# Side-chain chemistry at a minibinder's interface with a tail protein

This site on the target, a tail protein, posed a mixed chemical problem. Its helices presented methionine, tyrosine and small nonpolar side chains among many glutamates and a few basic residues, so a binder had to cover greasy surface while accommodating the charges around it.

Target sequence: MALFARTTVETVDFYSEMDPDVTVREVPVDENDPKKGTKKLKDIADGASRFKIGPLDVFLMAHIYDNASKLSGKQGSEEVGIETRMNATNIDAVRFGLRGLPDGFRNRQGQEIKYEVEKRSVNGREYTAVKDSVIDTLGLRLIAEMAEAIKELSEVSADEEKNSASA

Starting minibinder, 83 residues: SDEARDRAELERARRAVSFFRWLLRLYRFFAARGQPAAPRIARDIGRVLRYMRRLAERNPVVRRRFEGRYEEAVAAFERAKRQ

Backbone model:
Amino acid sequence: MALFARTTVETVDFYSEMDPDVTVREVPVDENDPKKGTKKLKDIADGASRFKIGPLDVFLMAHIYDNASKLSGKQGSEEVGIETRMNATNIDAVRFGLRGLPDGFRNRQGQEIKYEVEKRSVNGREYTAVKDSVIDTLGLRLIAEMAEAIKELSEVSADEEKNSASA
Amino acid sequence: SDEARDRAELERARRAVSFFRWLLRLYRFFAARGQPAAPRIARDIGRVLRYMRRLAERNPVVRRRFEGRYEEAVAAFERAKRQ
């Protein structure tokens, strides 16, 4: 069995809708076909906080899913169970997908937050994980927004990986 | 207010779609390899699809904004199950 080559560890810029220097507009995906819906377009002003994010490979995504499923055993509603697992996967997506913080990034008390990481081995593969101390500074709304971007970026990488493996 | 409620429901729907896509990718990967995780993931996909349907049923703005997307998700999952 061949170990699939690592997907790209390419980073991309991420800007949050919560940033006062980021303006979000909804534009049609296709001006001639409204049924395709809209997408968000971000206009970035000088001074916007630039995060770096990167994709997750499928093995890491499986690990994140397995960890979230350990939240079983509660008898809440189906919706609560789904949301709990989504939130857990969002936190882990940021933990493994956040690749950089903005210069001079500060918490609400004005303290500078440093990008701090640790190495983790998952089924023989080494990954860089952001420390919980950094995660705790982001807040749930930013985590959810960022995780969505990381998951979308991972979807593109998955398509590239599938195409290369389908030969 | 109604605007805040609609925004929150739209965000829930967007997150559910994102989670569905993520689970479907995992399902395809593990199902193609006959892995025992695949049936478990398929069950969770079913739960997420029901959640997406419920969100659209209870909020007209969600229903309109996500028109057709639920059906596309169901079709994608059905195709993935057939391989």
């Amino acid at each position: 069995m061949a170990l699939f080559a690592r997907t790209t560890v390419e980073t991309v810029d991420f800007y949050s809708e919560m940033d006062p220097d980021v303006t979000v507009r909804e534009v049609p995906v296709d001006e001639n076909d409204p049924k395709k819906g809209t997408k968000k377009l971000k206009d970035i002003a000088d001074g916007a906080s630039r995060f770096k994010i990167g994709p997750l490979d499928v093995f890491l995504m499986a690990h994140i899913y397995d960890n979230a499923s350990k939240l079983s055993g509660k008898q809440g509603s189906e919706e609560v169970g789904i949301e709990t697992r989504m939130n857990a996967t969002n936190i882990d997506a940021v933990r493994f997908g956040l690749r950089g913080l903005p210069d001079g990034f500060r918490n609400r008390q004005g303290q500078e937050i440093k990008y701090e990481v640790e190495k983790r081995s998952v089924n023989g593969r080494e990954y860089t994980a952001v420390k919980d101390s950094v995660i705790d500074t982001l807040g749930l709304r930013l985590i959810a927004e960022m995780a969505e971007a990381i998951k979308e970026l991972s979807e593109v990488s998955a398509d590239e990986e599938k195409n290369s493996a389908s030969a | 207010s109604d605007e805040a409620r609609d925004r929150a429901e739209l965000e829930r729907a967007r997150r559910a779609v994102s989670f569905f896509r993520w689970l479907l990718r995992l399902y395809r990967f593990f199902a193609a390899r006959g892995q025992p995780a695949a049936p478990r993931i398929a069950r969770d996909i079913g739960r997420v699809l029901r959640y997406m349907r419920r969100l659209a049923e209870r909020n007209p703005v969600v229903r309109r904004r996500f028109e057709g997307r639920y059906e596309e998700a169901v079709a994608a999952f059905e195709r993935a199950k057939r391989q």

All structures and binding outcomes here were computed predictions, and none was measured. A script chose the changes, and each variant was made from and compared with the current lead, initially the starting design. Residues belong to the binder unless marked as the target's.

## Helix 2 and its polar partners

Y51E + R65D was predicted to weaken binding greatly. In helix 2, Y51 had rested against target E79, I82 and E83 and hydrogen-bonded to the last, whereas glutamate found no lasting contact in that acidic patch. In helix 3, R65D turned a salt bridge with target E26 into a like-charge pairing, though it added a hydrogen bond to target T38. Repulsion at either position could have contributed.

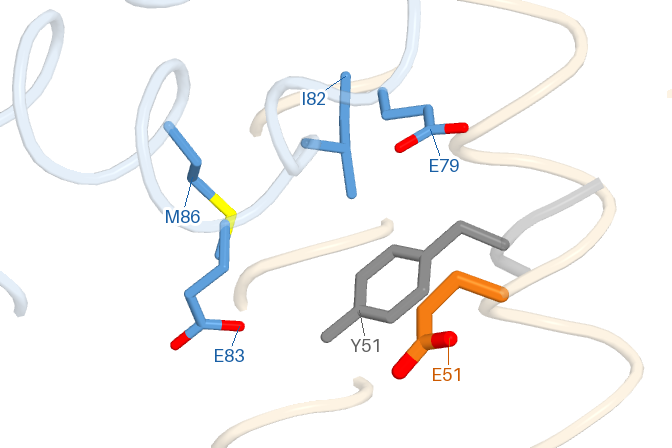
Y51E near target E79, I82, E83 and M86, with the old side chain gray, the new one orange and target residues blue. The close-ups each come from a single predicted structure, whose polar contacts are dashed; the text goes by what most predictions agree on, which may be fewer bonds.

R14H + D44I was also computed to be highly unfavorable. D44 had hydrogen-bonded to target Y65 and paired with target R85, while isoleucine kept only the packing against the tyrosine. In helix 1, R14H removed a positive charge near target K40 and left a faint contact with target E148. The lost polar bonds seemed the likelier cause, although neither change was tested alone.

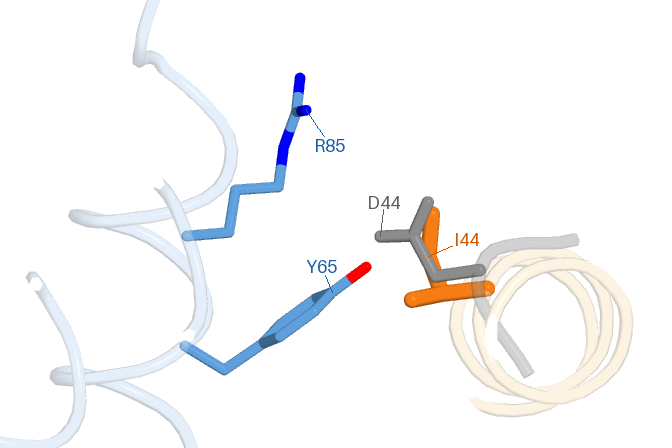
D44I beside target Y65 and R85.

With R40M + R47I, predicted binding was weaker. M40 gave up a salt bridge to target D66 and only grazed target Y65. I47 kept the packing against target E78 and I82 and removed a like charge near target R85. Any relief was apparently outweighed, perhaps because the bridge from R12 to target E83 also disappeared.

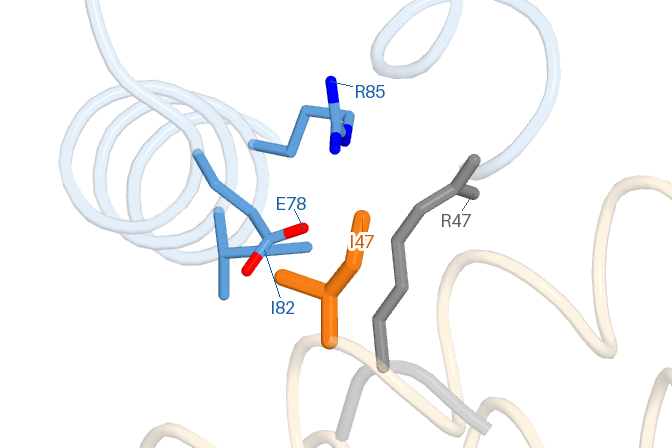
R47I among target E78, I82 and R85.

## The flanks of helix 1 and the adjoining helix

E11D + F30P left predicted binding essentially unchanged and was not kept. The shorter D11 no longer approached the like charge of target E148, and proline lost the contact F30 had made with target A62. Either these outlying positions mattered little or their effects cancelled.

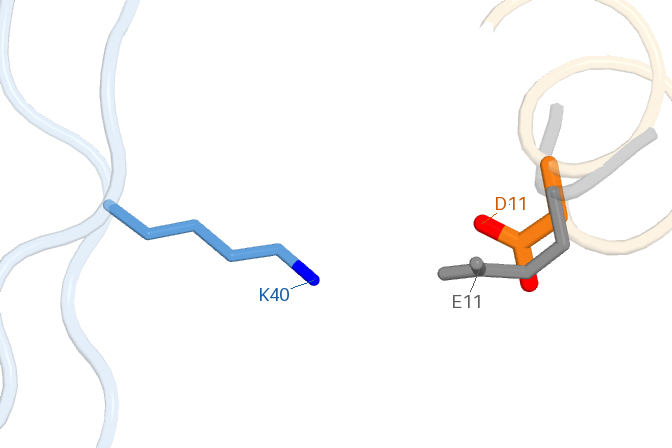
E11D shown with target K40.

S18N + F29Y was predicted to strengthen binding and became the current lead. S18 had only brushed target E148 and K151, whereas the longer asparagine settled against that glutamate. Y29 stayed on target V58 but no longer packed against target F59, and F19 gained contact with target T89. Closer packing along helix 1 may have helped, but the contacts did not single out either change.

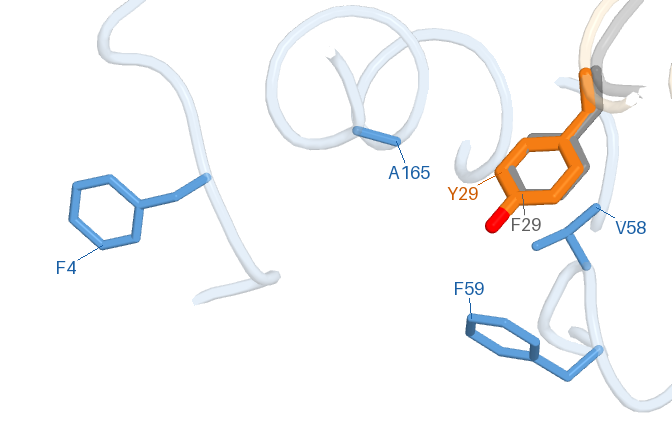
F29Y with target F4, V58, F59 and A165.

The variant R15K + Y29Q + D44A + Y51N was predicted to bind much worse. Alanine could not make the polar bonds of D44 to target Y65 and R85, N51 lost the hydrogen bond to target E83, and Q29 only skimmed target V58. K15 gained packing against target M86, but the whole binder shifted, which made individual effects hard to separate.

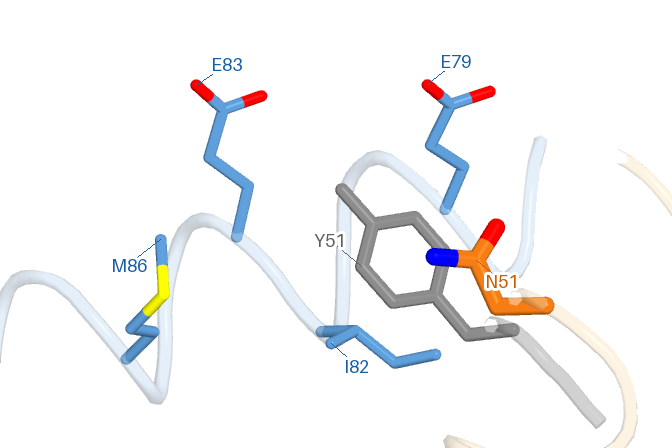
Y51N facing target E79, I82, E83 and M86.

N18S + R25Q + A37I + I41L was computed to be favorable and became the current lead, retaining Y29. A37 had lacked a stable partner, but the larger isoleucine reached target Y65. L41 preserved packing on the same residue, and R40 gained a backbone hydrogen bond with it. Q25 lay against target E155, where arginine had only grazed target A158. Fuller enclosure of the target tyrosine was a plausible benefit. The restored S18 still packed against target E148, so that contact did not require asparagine.

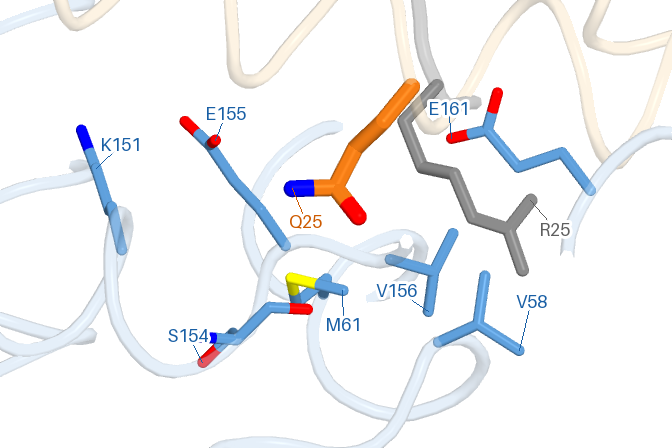
R25Q amid target M61, K151, S154, E155 and E161.

## The nonpolar patch around target M61

Predicted binding was far weaker with W22I + L26F. W22 had spanned target M61, I64, Y65, T89 and K151, while isoleucine reached only target Y65 and E155. F26 kept contact with target M61 and added target V58. A small branched side chain probably could not fill the space covered by a broad ring, even with a larger neighbor one turn away.

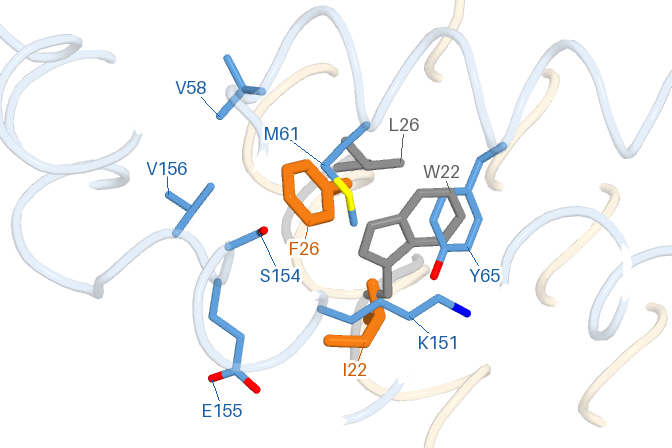
W22I + L26F against target V58, M61, Y65, K151 and E155.

R7A + Q25R + L26T + D44F was predicted to diminish binding. Position 7 had no persistent contact before or after. R25 gained a salt bridge to target E161 and a hydrogen bond to the backbone of target S154, while T26 exchanged target M61 for target V58 and A62. F44 lay against target Y65, I82 and R85 without the polar bonds of aspartate. The added contacts apparently failed to repay the losses at positions 26 and 44.

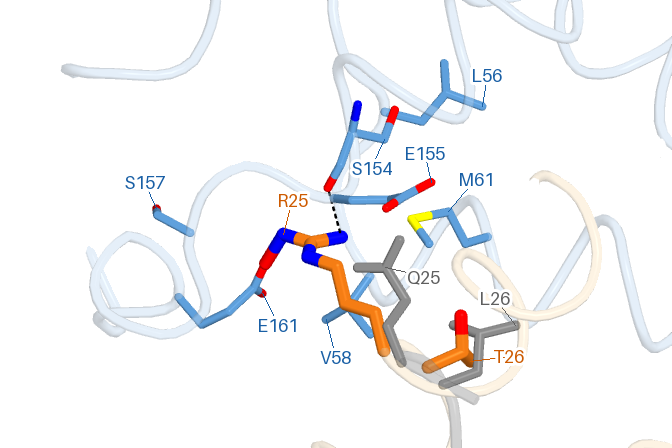
Q25R + L26T near target V58, M61, S154, E155 and E161.

S18E + W22D + Q25R + V48W was computed to be strongly unfavorable. The variant could not be placed reliably on the target, so its contacts were unknown. Judging from the current lead, D22 would put a charge in the nonpolar patch, E18 would face target E148, and W48 might crowd target I82.

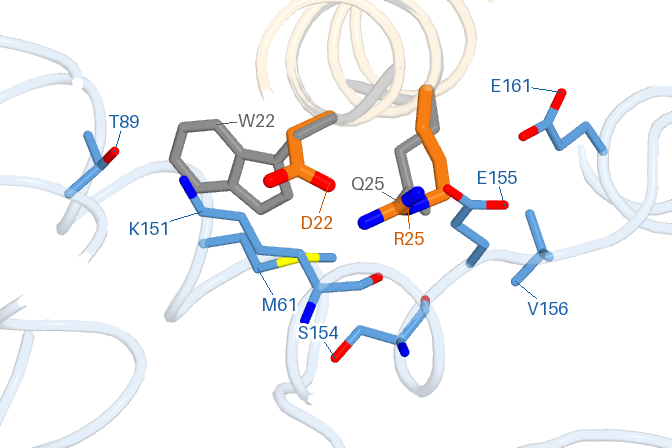
W22D + Q25R laid onto the earlier design's pose, with target M61, T89, K151, E155 and E161.

## Helix 2 around target Y65

L41P + Y51I was predicted to bind worse. P41 still touched target Y65, although proline can distort a helix. I51 remained against target E79 and I82 but lost the packing and hydrogen bond with target E83, and the R12 bridge to that glutamate vanished too. As with the earlier replacements of Y51, the result suggested value in a ring tipped with a hydroxyl.

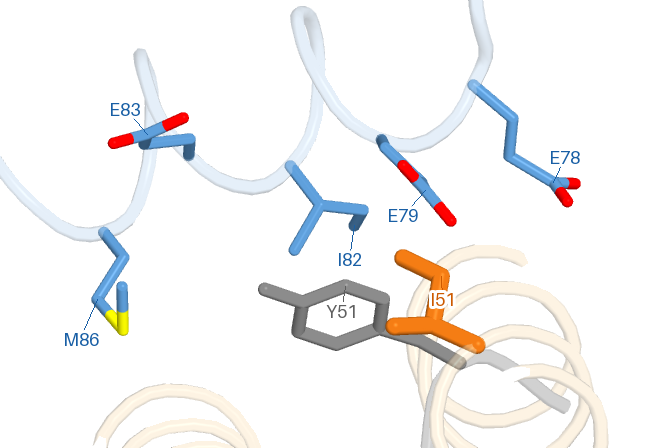
Y51I beside target E78, E79, I82, E83 and M86.

For D44K + R54A, predicted binding was much weaker. Lysine still lay against target Y65, but it lost the hydrogen bond and brought a positive charge close to target R85, formerly a salt-bridge partner. R54A also removed a bridge to target E78. Each change plausibly worsened the match of charges.

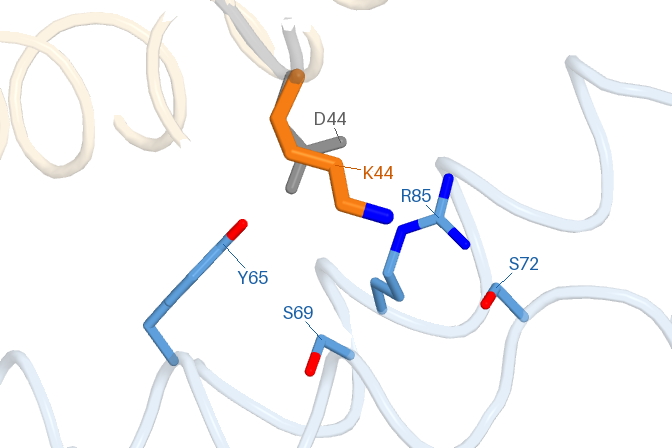
D44K with target Y65, S69, S72 and R85.

Q25E + I37F was computed to be unfavorable. E25 kept the contact with target E155 but placed a negative charge beside it and target D159. F37 covered target A62 as well as target Y65, while W22 lost its contact with that tyrosine. Repulsion, disturbed packing or both could have been responsible.

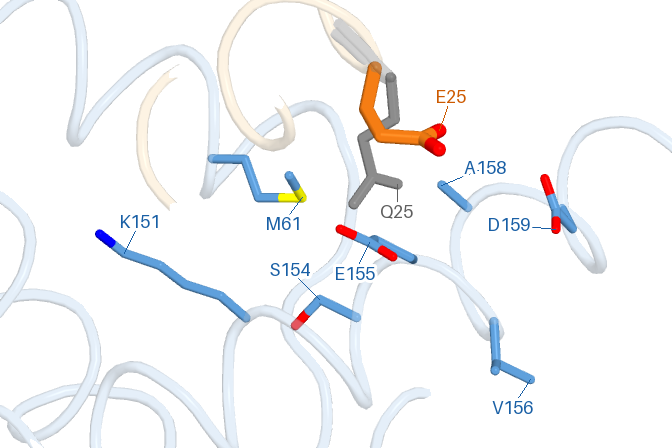
Q25E near target M61, E155, A158 and D159.

## The contact face of helix 1

R14A + L26E was predicted to diminish binding sharply. A14 removed the like charge near target K40 and made no lasting contact. E26 still touched target M61 and gained a hydrogen bond to the backbone of target A62. The cost of stripping water from a carboxylate, in a spot that had held leucine, probably exceeded that gain.

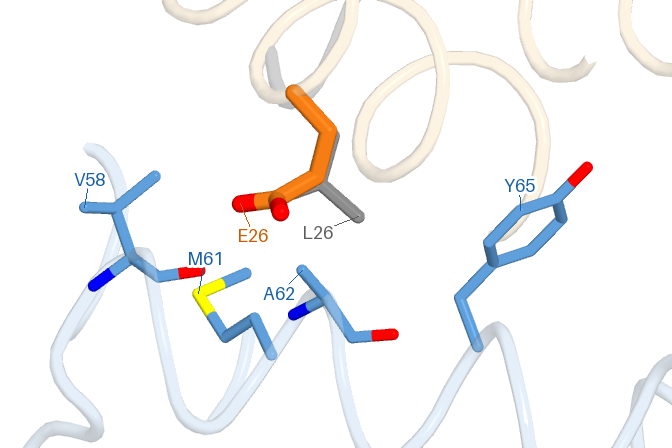
L26E among target V58, M61, A62 and Y65.

R21S + F30E made little difference to predicted binding, and the current lead stood. Serine lost the salt bridge to target E155, and E30 only grazed target A62, where phenylalanine had covered target V58 and A62. New packing of L26 against target A62 and Y65 may have compensated. Together with the earlier proline, this suggested that position 30 was tolerant.

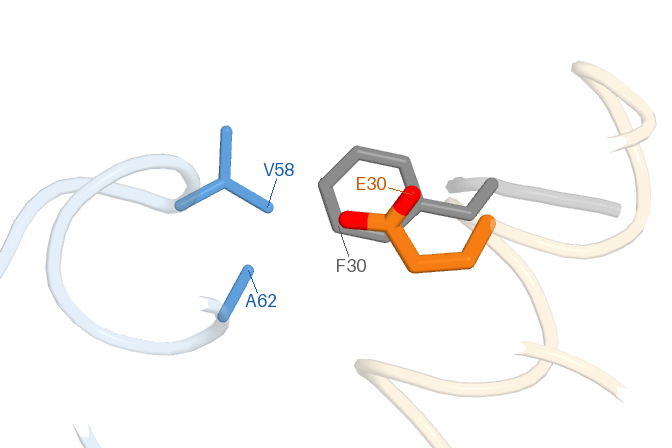
F30E next to target V58 and A62.

R15Y + W22F was predicted to boost binding and was kept. R15 had rested against target A144, whereas tyrosine spread across target M86, A144, E145 and E148. F22 lost target I64 but held target M61, Y65, T89 and K151, preserving much more of the tryptophan's footprint than isoleucine had. Salt bridges also formed from E11 to target R141 and from R14 to target E17. Broader packing at position 15 with a ring retained at 22 was a reasonable explanation, though the changes were not separated.

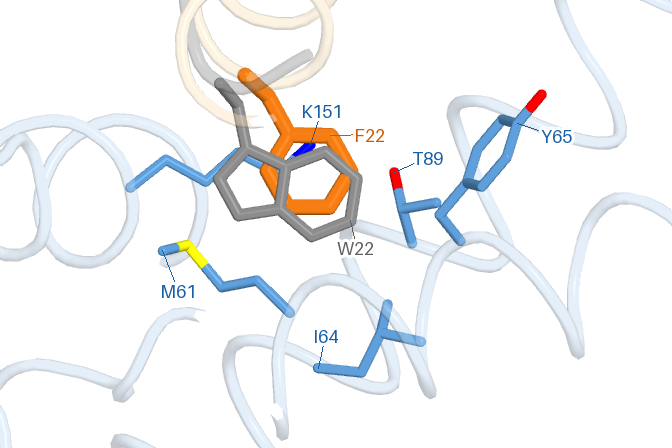
W22F against target M61, I64, Y65, T89 and K151.

## The whole interface

The best design carried R15Y + W22F + R25Q + F29Y + A37I + I41L and was predicted to bind far better than the start, with a confidently modeled interface.

Final sequence: SDEARDRAELERARYAVSFFRFLLQLYRYFAARGQPIAPRLARDIGRVLRYMRRLAERNPVVRRRFEGRYEEAVAAFERAKRQ

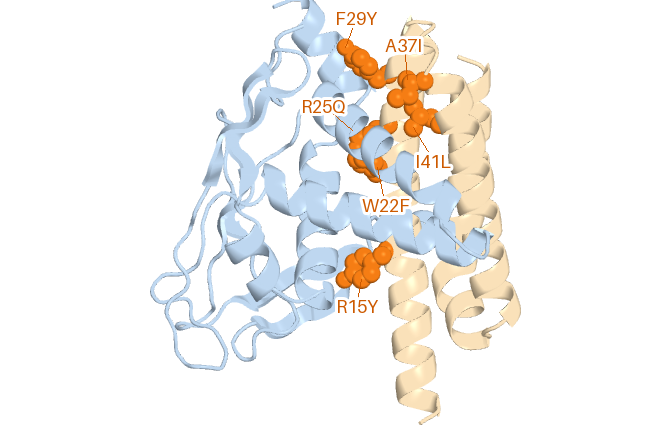
The final complex, with the target pale blue, the binder pale orange and side chains that differ from the start as orange spheres.

Because changes always came in groups, the preferences of single positions remained inferences. On helix 1, the predictions favored an aromatic ring at 22 and leucine at 26 over target M61, with Y15 and F19 extending the packing across target M86. Neutral glutamine suited position 25 beside target E155. On helix 2, they favored aliphatic side chains at 37 and 41 around target Y65, aspartate at 44 to hydrogen-bond with that tyrosine, and tyrosine at 51 to cover target I82 and bond to target E83. The salt bridge from D44 to target R85 was absent from the final model, but the hydrogen bond persisted.

Positions 21 and 30 appeared more forgiving. The predictions disfavored variants that replaced D44 or Y51, removed the ring at 22, put a carboxylate on the nonpolar patch at 22 or 26, or added negative charge beside the target's acidic residues at binder positions 25 or 51.